The starting design was a 74-residue minibinder that rested its second and third helices on a largely helical face of a lysozyme from a marine sediment metagenome.

Target sequence: MASIELLNKMLKLDEGLRLKPYLDTADPPKLTIGIGRNLDDVGISEQEALMLLDSDIAKLLVNAHLQRILNGHDQVRQSVILNMAFNMGVKGLLKFRNMLSAFEAKDYVTAALEMLDSKWAEQVGDRAIRLAYMMKDGKIHDDYA

Starting design: MSEEIKELYESMLESSKKHPEIFKEFVKDYFNDDDDDDDDDDDDLSPEEKFLDFIRSFNQAFPALLELYKRRQQ

Here is the predicted structure of the unmutated complex.
């Protein structure tokens, strides 16, 4: 049986490591990422997708600006903020100045209204409605239960 | 004076002893300069206030980070 350690070293060298998508040398070229992972033909597994999600959530949890926003609030409302930050990025979330001001004051009714009064809400539709309900009432929306 | 702060600090120390890998990852990413550069001046926090923010942020994030860590072990 081949050595996994040796094979790992061989493939890292021969395939390279690319953290952004690229077209490989095939004919026709295939969209590829990482260490030779063919996205067009192979894609990613469910387990791999969940690992990426956990990594992305961890990145949000260690963000200093986001932690300051979350401090002092219940878990349901923290989840709303984290969901929005995941969707639009922390910098995008920070542009919701009126919503965040209301949130800091624990004026959750106003915060929910500011969420709905946005281009983001028009773009994501039902997602914004579910999150605004959770912001307003501090309860998990039935669709997420 | 700062009994609450002392409790938070001791809680952080206990958590970091049990899970040094979580603490290392948090410290590395919390102070990462790559994604925070919009102000000419800093955020107007004193070193003491920055230290308090760090302690509070760690204690707040730790239960969720621990859950994510446990998922990686499955």
């Amino acid at each position: 049986m081949a050595s996994i350690e040796l094979l790992n070293k061989m493939l890292k060298l021969d395939e390279g490591l690319r953290l952004k998508p690229y077209l490989d040398t095939a004919d026709p070229p295939k969209l590829t990422i990482g260490i030779g992972r063919n996205l067009d033909d192979v894609g990613i597994s469910e387990q791999e997708a969940l690992m990426l999600l956990d990594s992305d959530i961890a990145k949000l949890l260690v963000n200093a600006h986001l932690q300051r926003i979350l401090n002092g609030h219940d878990q349901v409302r923290q989840s709303v903020i984290l969901n929005m930050a995941f969707n639009m990025g922390v910098k995008g979330l920070l542009k919701f100045r009126n919503m965040l001001s209301a949130f800091e004051a624990k004026d959750y009714v106003t915060a929910a209204l500011e969420m709905l009064d946005s281009k983001w809400a028009e773009q994501v539709g039902d997602r914004a409605i579910r999150l605004a309900y959770m912001m307003k009432d501090g309860k998990i929306h039935d669709d997420y239960a | 004076m700062s009994e609450e702060i002392k409790e938070l600090y001791e809680s952080m120390l206990e958590s970091s002893k049990k899970h040094p890998e979580i603490f290392k990852e948090f410290v590395k990413d919390y102070f990462n300069d790559d994604d925070d550069d919009d102000d000419d001046d800093d955020d107007d926090l004193s070193p003491e206030e920055k230290f308090l923010d760090f302690i509070r942020s760690f204690n707040q994030a730790f239960p969720a980070l621990l859950e994510l860590y446990k998922r990686r072990q499955q």

All structures and binding changes here were computed, and none was checked by measurement.

In binder helix 2, F26 and D29 lay against target V62, and Y30 against target A64. In helix 3, binder A64, L65 and L68 covered target D54, I57, A58, L61 and V62. Binder S57 touched target Q67, binder Q60 hydrogen-bonded to target Q67 and Q78, and binder D53 formed a salt bridge with target R68. All substitutions were made in the binder.

Y30I replaced the ring resting on target A64. Against the starting design, this mutant was predicted to bind more weakly and was dropped. It could not be placed reliably, perhaps because a short, branched side chain could not supply the ring's broad surface.

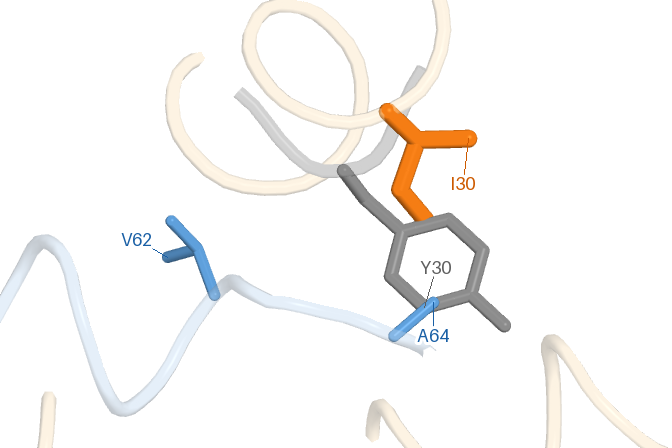
Y30I beside target V62 and A64, with the old side chain gray, the new one orange and target residues blue. In every panel, a dashed line is a polar contact in that particular model; the text counts only contacts that most of the models share.

E25M/Y30F/L68I changed a glutamate with no steady contact, the same ring, and the leucine on target D54, I57 and A58. Predicted recognition was better, making this the current lead. F30 and I68 kept their predecessors' partners, M25 found no lasting one, and binder D53 added packing against target R68. These contacts did not single out a cause.

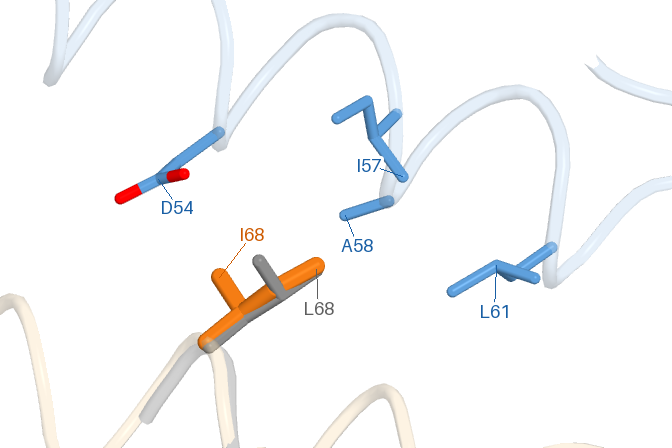
L68I with target D54, I57, A58 and L61.

D37V/D42I/D53G removed an unengaged loop aspartate, D37, along with D42 and D53, which both paired with target R68. The modelled interface strengthened, and all three substitutions were carried forward. V37 settled against target H65, K91 and L94, and I42 against target A64 and H65, while G53 made no steady contact. New nonpolar packing by the loop may have outweighed the lost salt bridges.

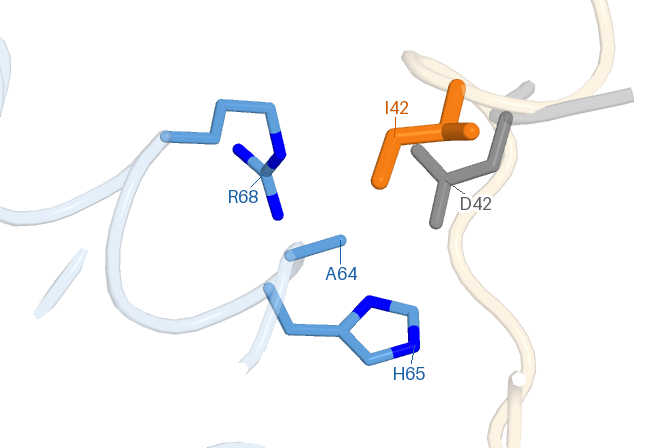
D42I with target A64, H65 and R68.

D33S shortened a helix 2 residue that touched and hydrogen-bonded to target H65. The mutant was predicted to bind more tightly and became the current lead. Serine packed against target A64 and bonded to its backbone, while the backbones of binder F30 and D34 gained bonds to target V62 and H65, respectively. The smaller side chain probably let the helix sit closer.

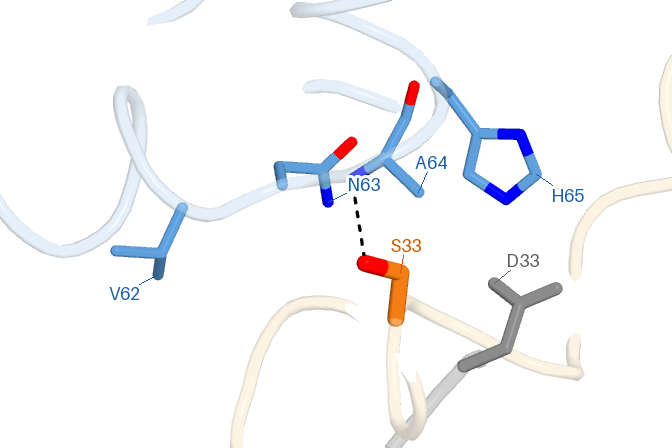
D33S with target V62, N63, A64 and H65.

A61L enlarged a helix 3 alanine that grazed target L61 and Q67. Computed recognition was far poorer, so alanine stayed. No dependable binding arrangement emerged, suggesting too little room for leucine.

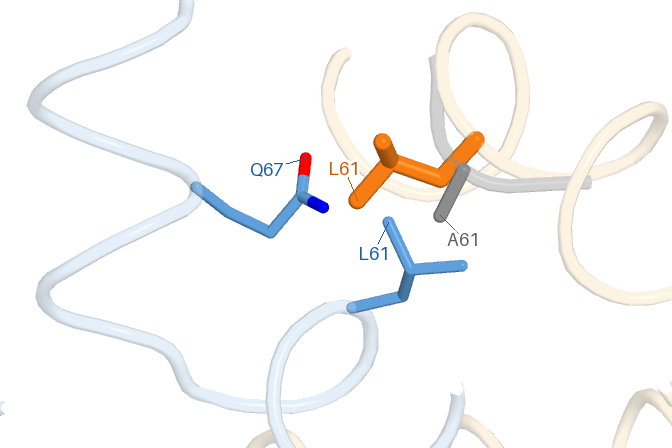
A61L laid onto the earlier design's pose, with target L61 and Q67.

R56K exchanged a helix 3 arginine that only brushed target N71. The predicted interface held up about equally well, and the current lead was retained. Lysine brushed the same residue, though binder D34 lost its backbone bond to target H65. Either positive side chain seemed acceptable at this edge.

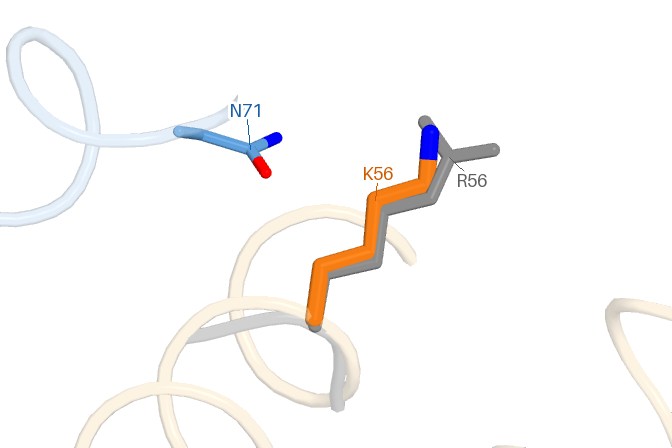
R56K with target N71.

F26W expanded the helix 2 ring lying on target V62. Expected binding was weaker than for the current lead, which kept F26. Tryptophan also reached target Q67, and binder D29 and S33 gained contacts with target K59 and N63. However, the backbone bonds from binder F30 and D34 disappeared, as did Q60 packing against target L70. The larger ring may have nudged helix 2 out of place.

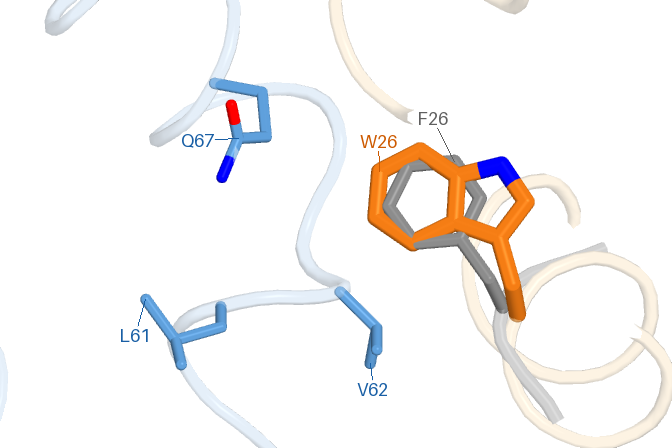
F26W with target L61, V62 and Q67.

F30V removed the ring touching target A64 and Q67, at a position backbone-bonded to target V62. Modelled recognition was much poorer, and the mutant was discarded. Its placement was uncertain, as with isoleucine. Both β-branched residues cover less surface and suit helices less well, which could explain the losses.

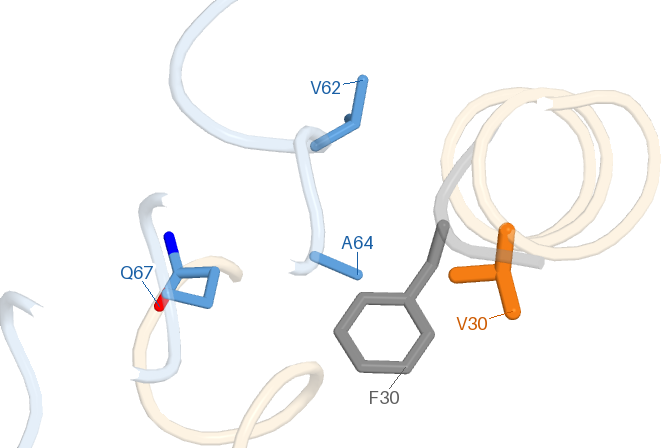
F30V with target V62, A64 and Q67.

Q60N shortened the helix 3 amide that bonded to target Q67 and Q78 and leaned on target L70. The computed interface grew stronger, and N60 was adopted. It kept those hydrogen bonds without the packing, while binder A61 and A64 closed onto target L61. A shorter reach plausibly drew the helix inward.

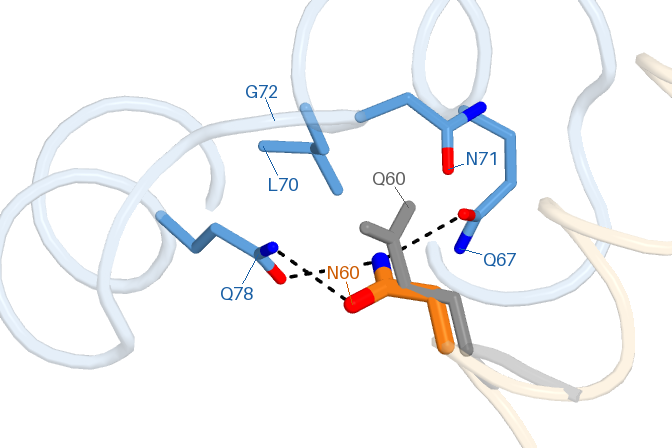
Q60N with target Q67, L70, N71, G72 and Q78.

I68V trimmed the helix 3 side chain spanning target D54, I57 and A58. The mutant was predicted to bind more weakly, so I68 remained. Valine reached only target D54, apparently too short to cover the nonpolar patch.

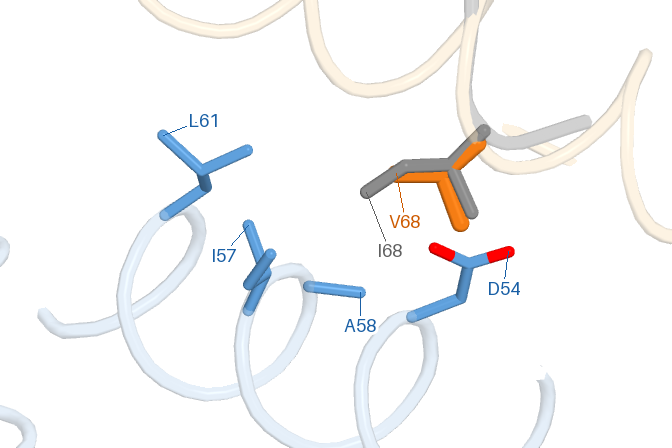
I68V with target D54, I57, A58 and L61.

F30Y/D39M restored a hydroxyl to the ring on target A64 and replaced a loop aspartate that bonded to target H65 and paired with target R68. Predicted recognition improved, and the pair joined the current lead. Y30 showed the backbone bond to target V62, while M39 had no steady partner. Binder D34 and D36 gained hydrogen bonds to target H65 and N63, binder D38 paired with target K91, and binder D41 left target R68. The acidic stretch appeared to have rearranged favorably.

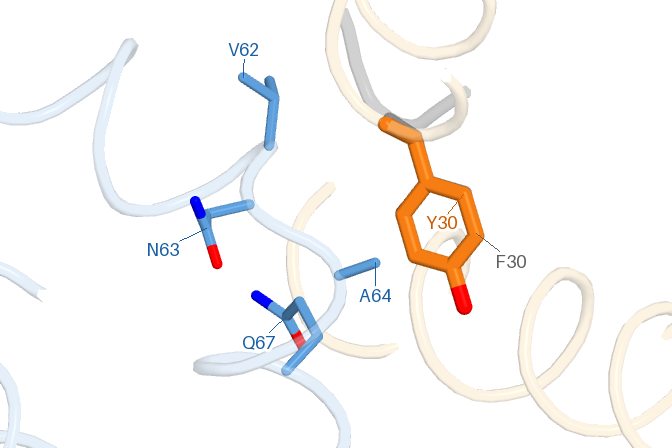
F30Y with target V62, N63, A64 and Q67.

Y30F removed just that hydroxyl from the residue contacting target V62 and A64. The modelled interface weakened greatly, and tyrosine was kept. Phenylalanine still touched target A64, but the backbone bond and the new contacts of binder D34, D36 and D38 vanished. The hydroxyl therefore mattered in this background, although phenylalanine had served in earlier leads. With no hydroxyl bond to the target evident, its effect may have been indirect.

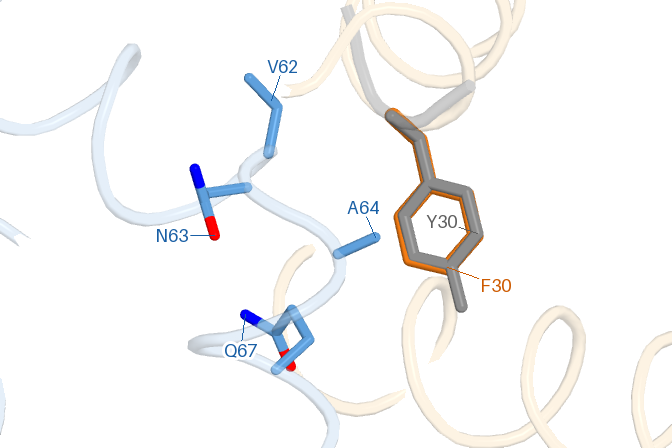
Y30F with target V62, N63, A64 and Q67.

R72M neutralized a helix 3 residue in faint contact with target D54 and S55. Predicted binding was far weaker than for the current lead, so arginine stayed. Methionine made the same faint contacts, yet binder D34, D36 and D38 lost their polar links. Attraction to target D54 may have mattered, but the local contacts did not explain so large a loss.

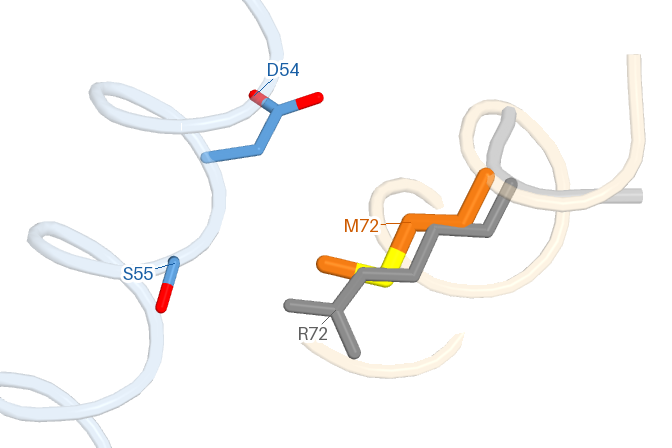
R72M with target D54 and S55.

F26M/R56S/A61H altered the ring on target V62, the arginine skimming target N71 and the alanine against target L61. Computed recognition was far poorer, and none was retained. No trustworthy placement emerged. Crowding by histidine would fit the A61L result, though its effect was not isolated.

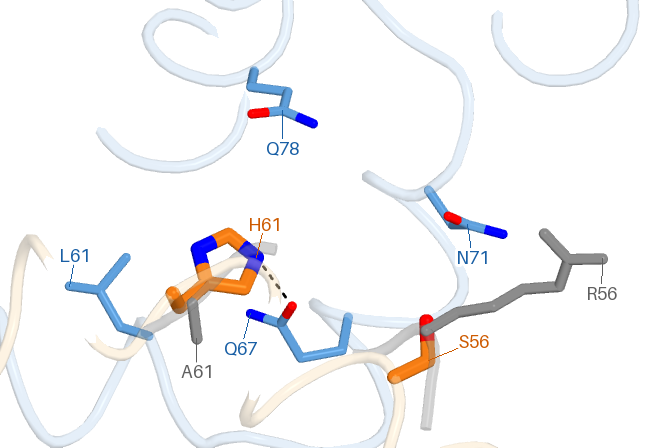
A61H and R56S with target L61, Q67, N71 and Q78.

R56L/S57P changed that peripheral arginine and a serine that touched target Q67 and bonded to target N71. The predicted interface weakened sharply, and the pair was dropped. The binder shifted, with P57 against target A64 and Q67, and L56 grazing target R68 and N71. Binder N60 gained a bond to target N71, but binder Y30 and S33 lost theirs to the target backbone. Proline, which lacks a backbone NH, may have distorted helix 3.

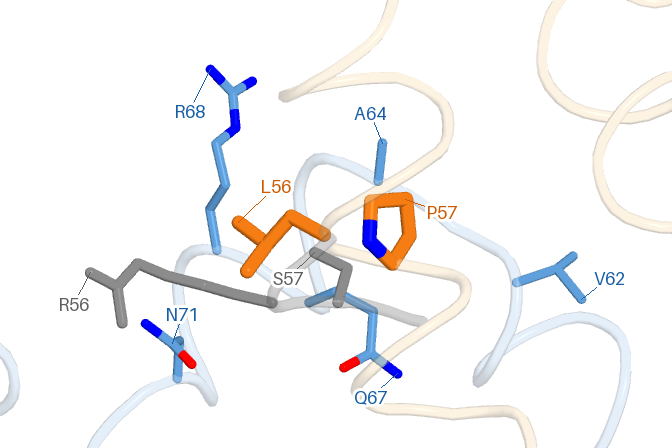
S57P and R56L with target V62, A64, Q67, R68 and N71.

V37D/A61F/I68Q replaced the valine on target H65 and L94, the alanine on target L61, and the isoleucine on target D54, I57 and A58. Modelled recognition was much poorer, leaving the current lead unchanged. The mutant had no reliable bound position. Polar groups at nonpolar contacts, bulk at binder position 61, or both could have been responsible.

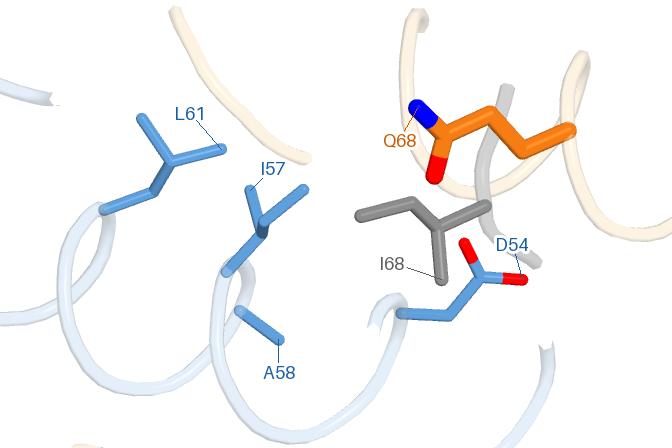
I68Q with target D54, I57, A58 and L61.

D38E lengthened the loop acid that formed salt bridges with target K91 and K95. Mutant and current lead were predicted to bind about equally, and D38 stayed. Glutamate only skimmed target K91, suggesting that those particular bridges added little.

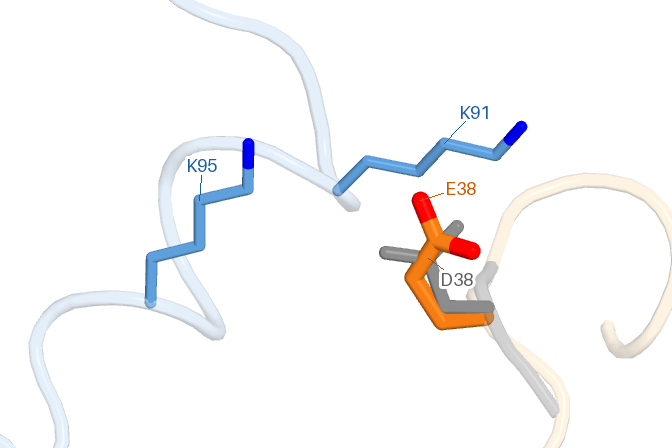
D38E with target K91 and K95.

The best design was the F30Y/D39M mutant, which differed from the start by E25M/D33S/D37V/D39M/D42I/D53G/Q60N/L68I and was predicted to bind far better.

Final design: MSEEIKELYESMLESSKKHPEIFKMFVKDYFNSDDDVDMDDIDDLSPEEKFLGFIRSFNNAFPALLEIYKRRQQ

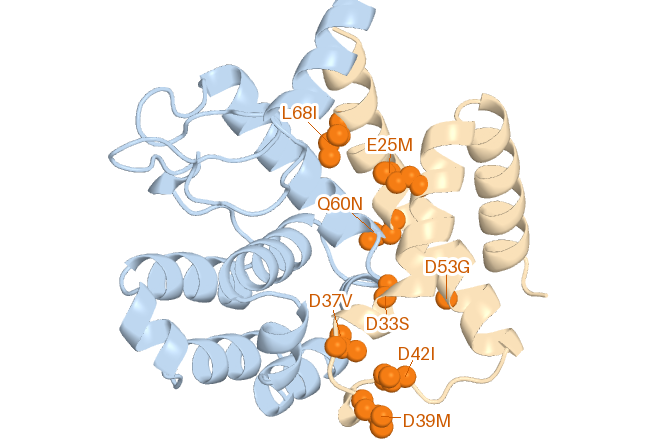
The final complex, with the target pale blue, the binder pale orange and side chains that differ from the start as orange spheres.

For this target, the predictions favored close-seated helices. Helix 2 did best with phenylalanine at 26 against target V62, tyrosine at 30 against target A64, and a small serine at 33 bonding to the target backbone. Helix 3 did best with a short amide at 60 for target Q67 and Q78, alanine at 61 against target L61, isoleucine at 68 over target I57 and A58, and arginine at 72. Binder S57 and L65 also sat in the interface, and binder R71 paired with target D54, though none was tested alone.

Around the loop, the favored design put nonpolar V37 against target H65 and L94, with aspartates facing target N63, H65, R68, K91, K95 and R97. Charge-preserving swaps at binder positions 38 and 56 were tolerated. The predictions disfavored tryptophan at 26, β-branched residues at 30, bulk at 61, a shorter side chain at 68, methionine at 72 and, probably, proline within helix 3.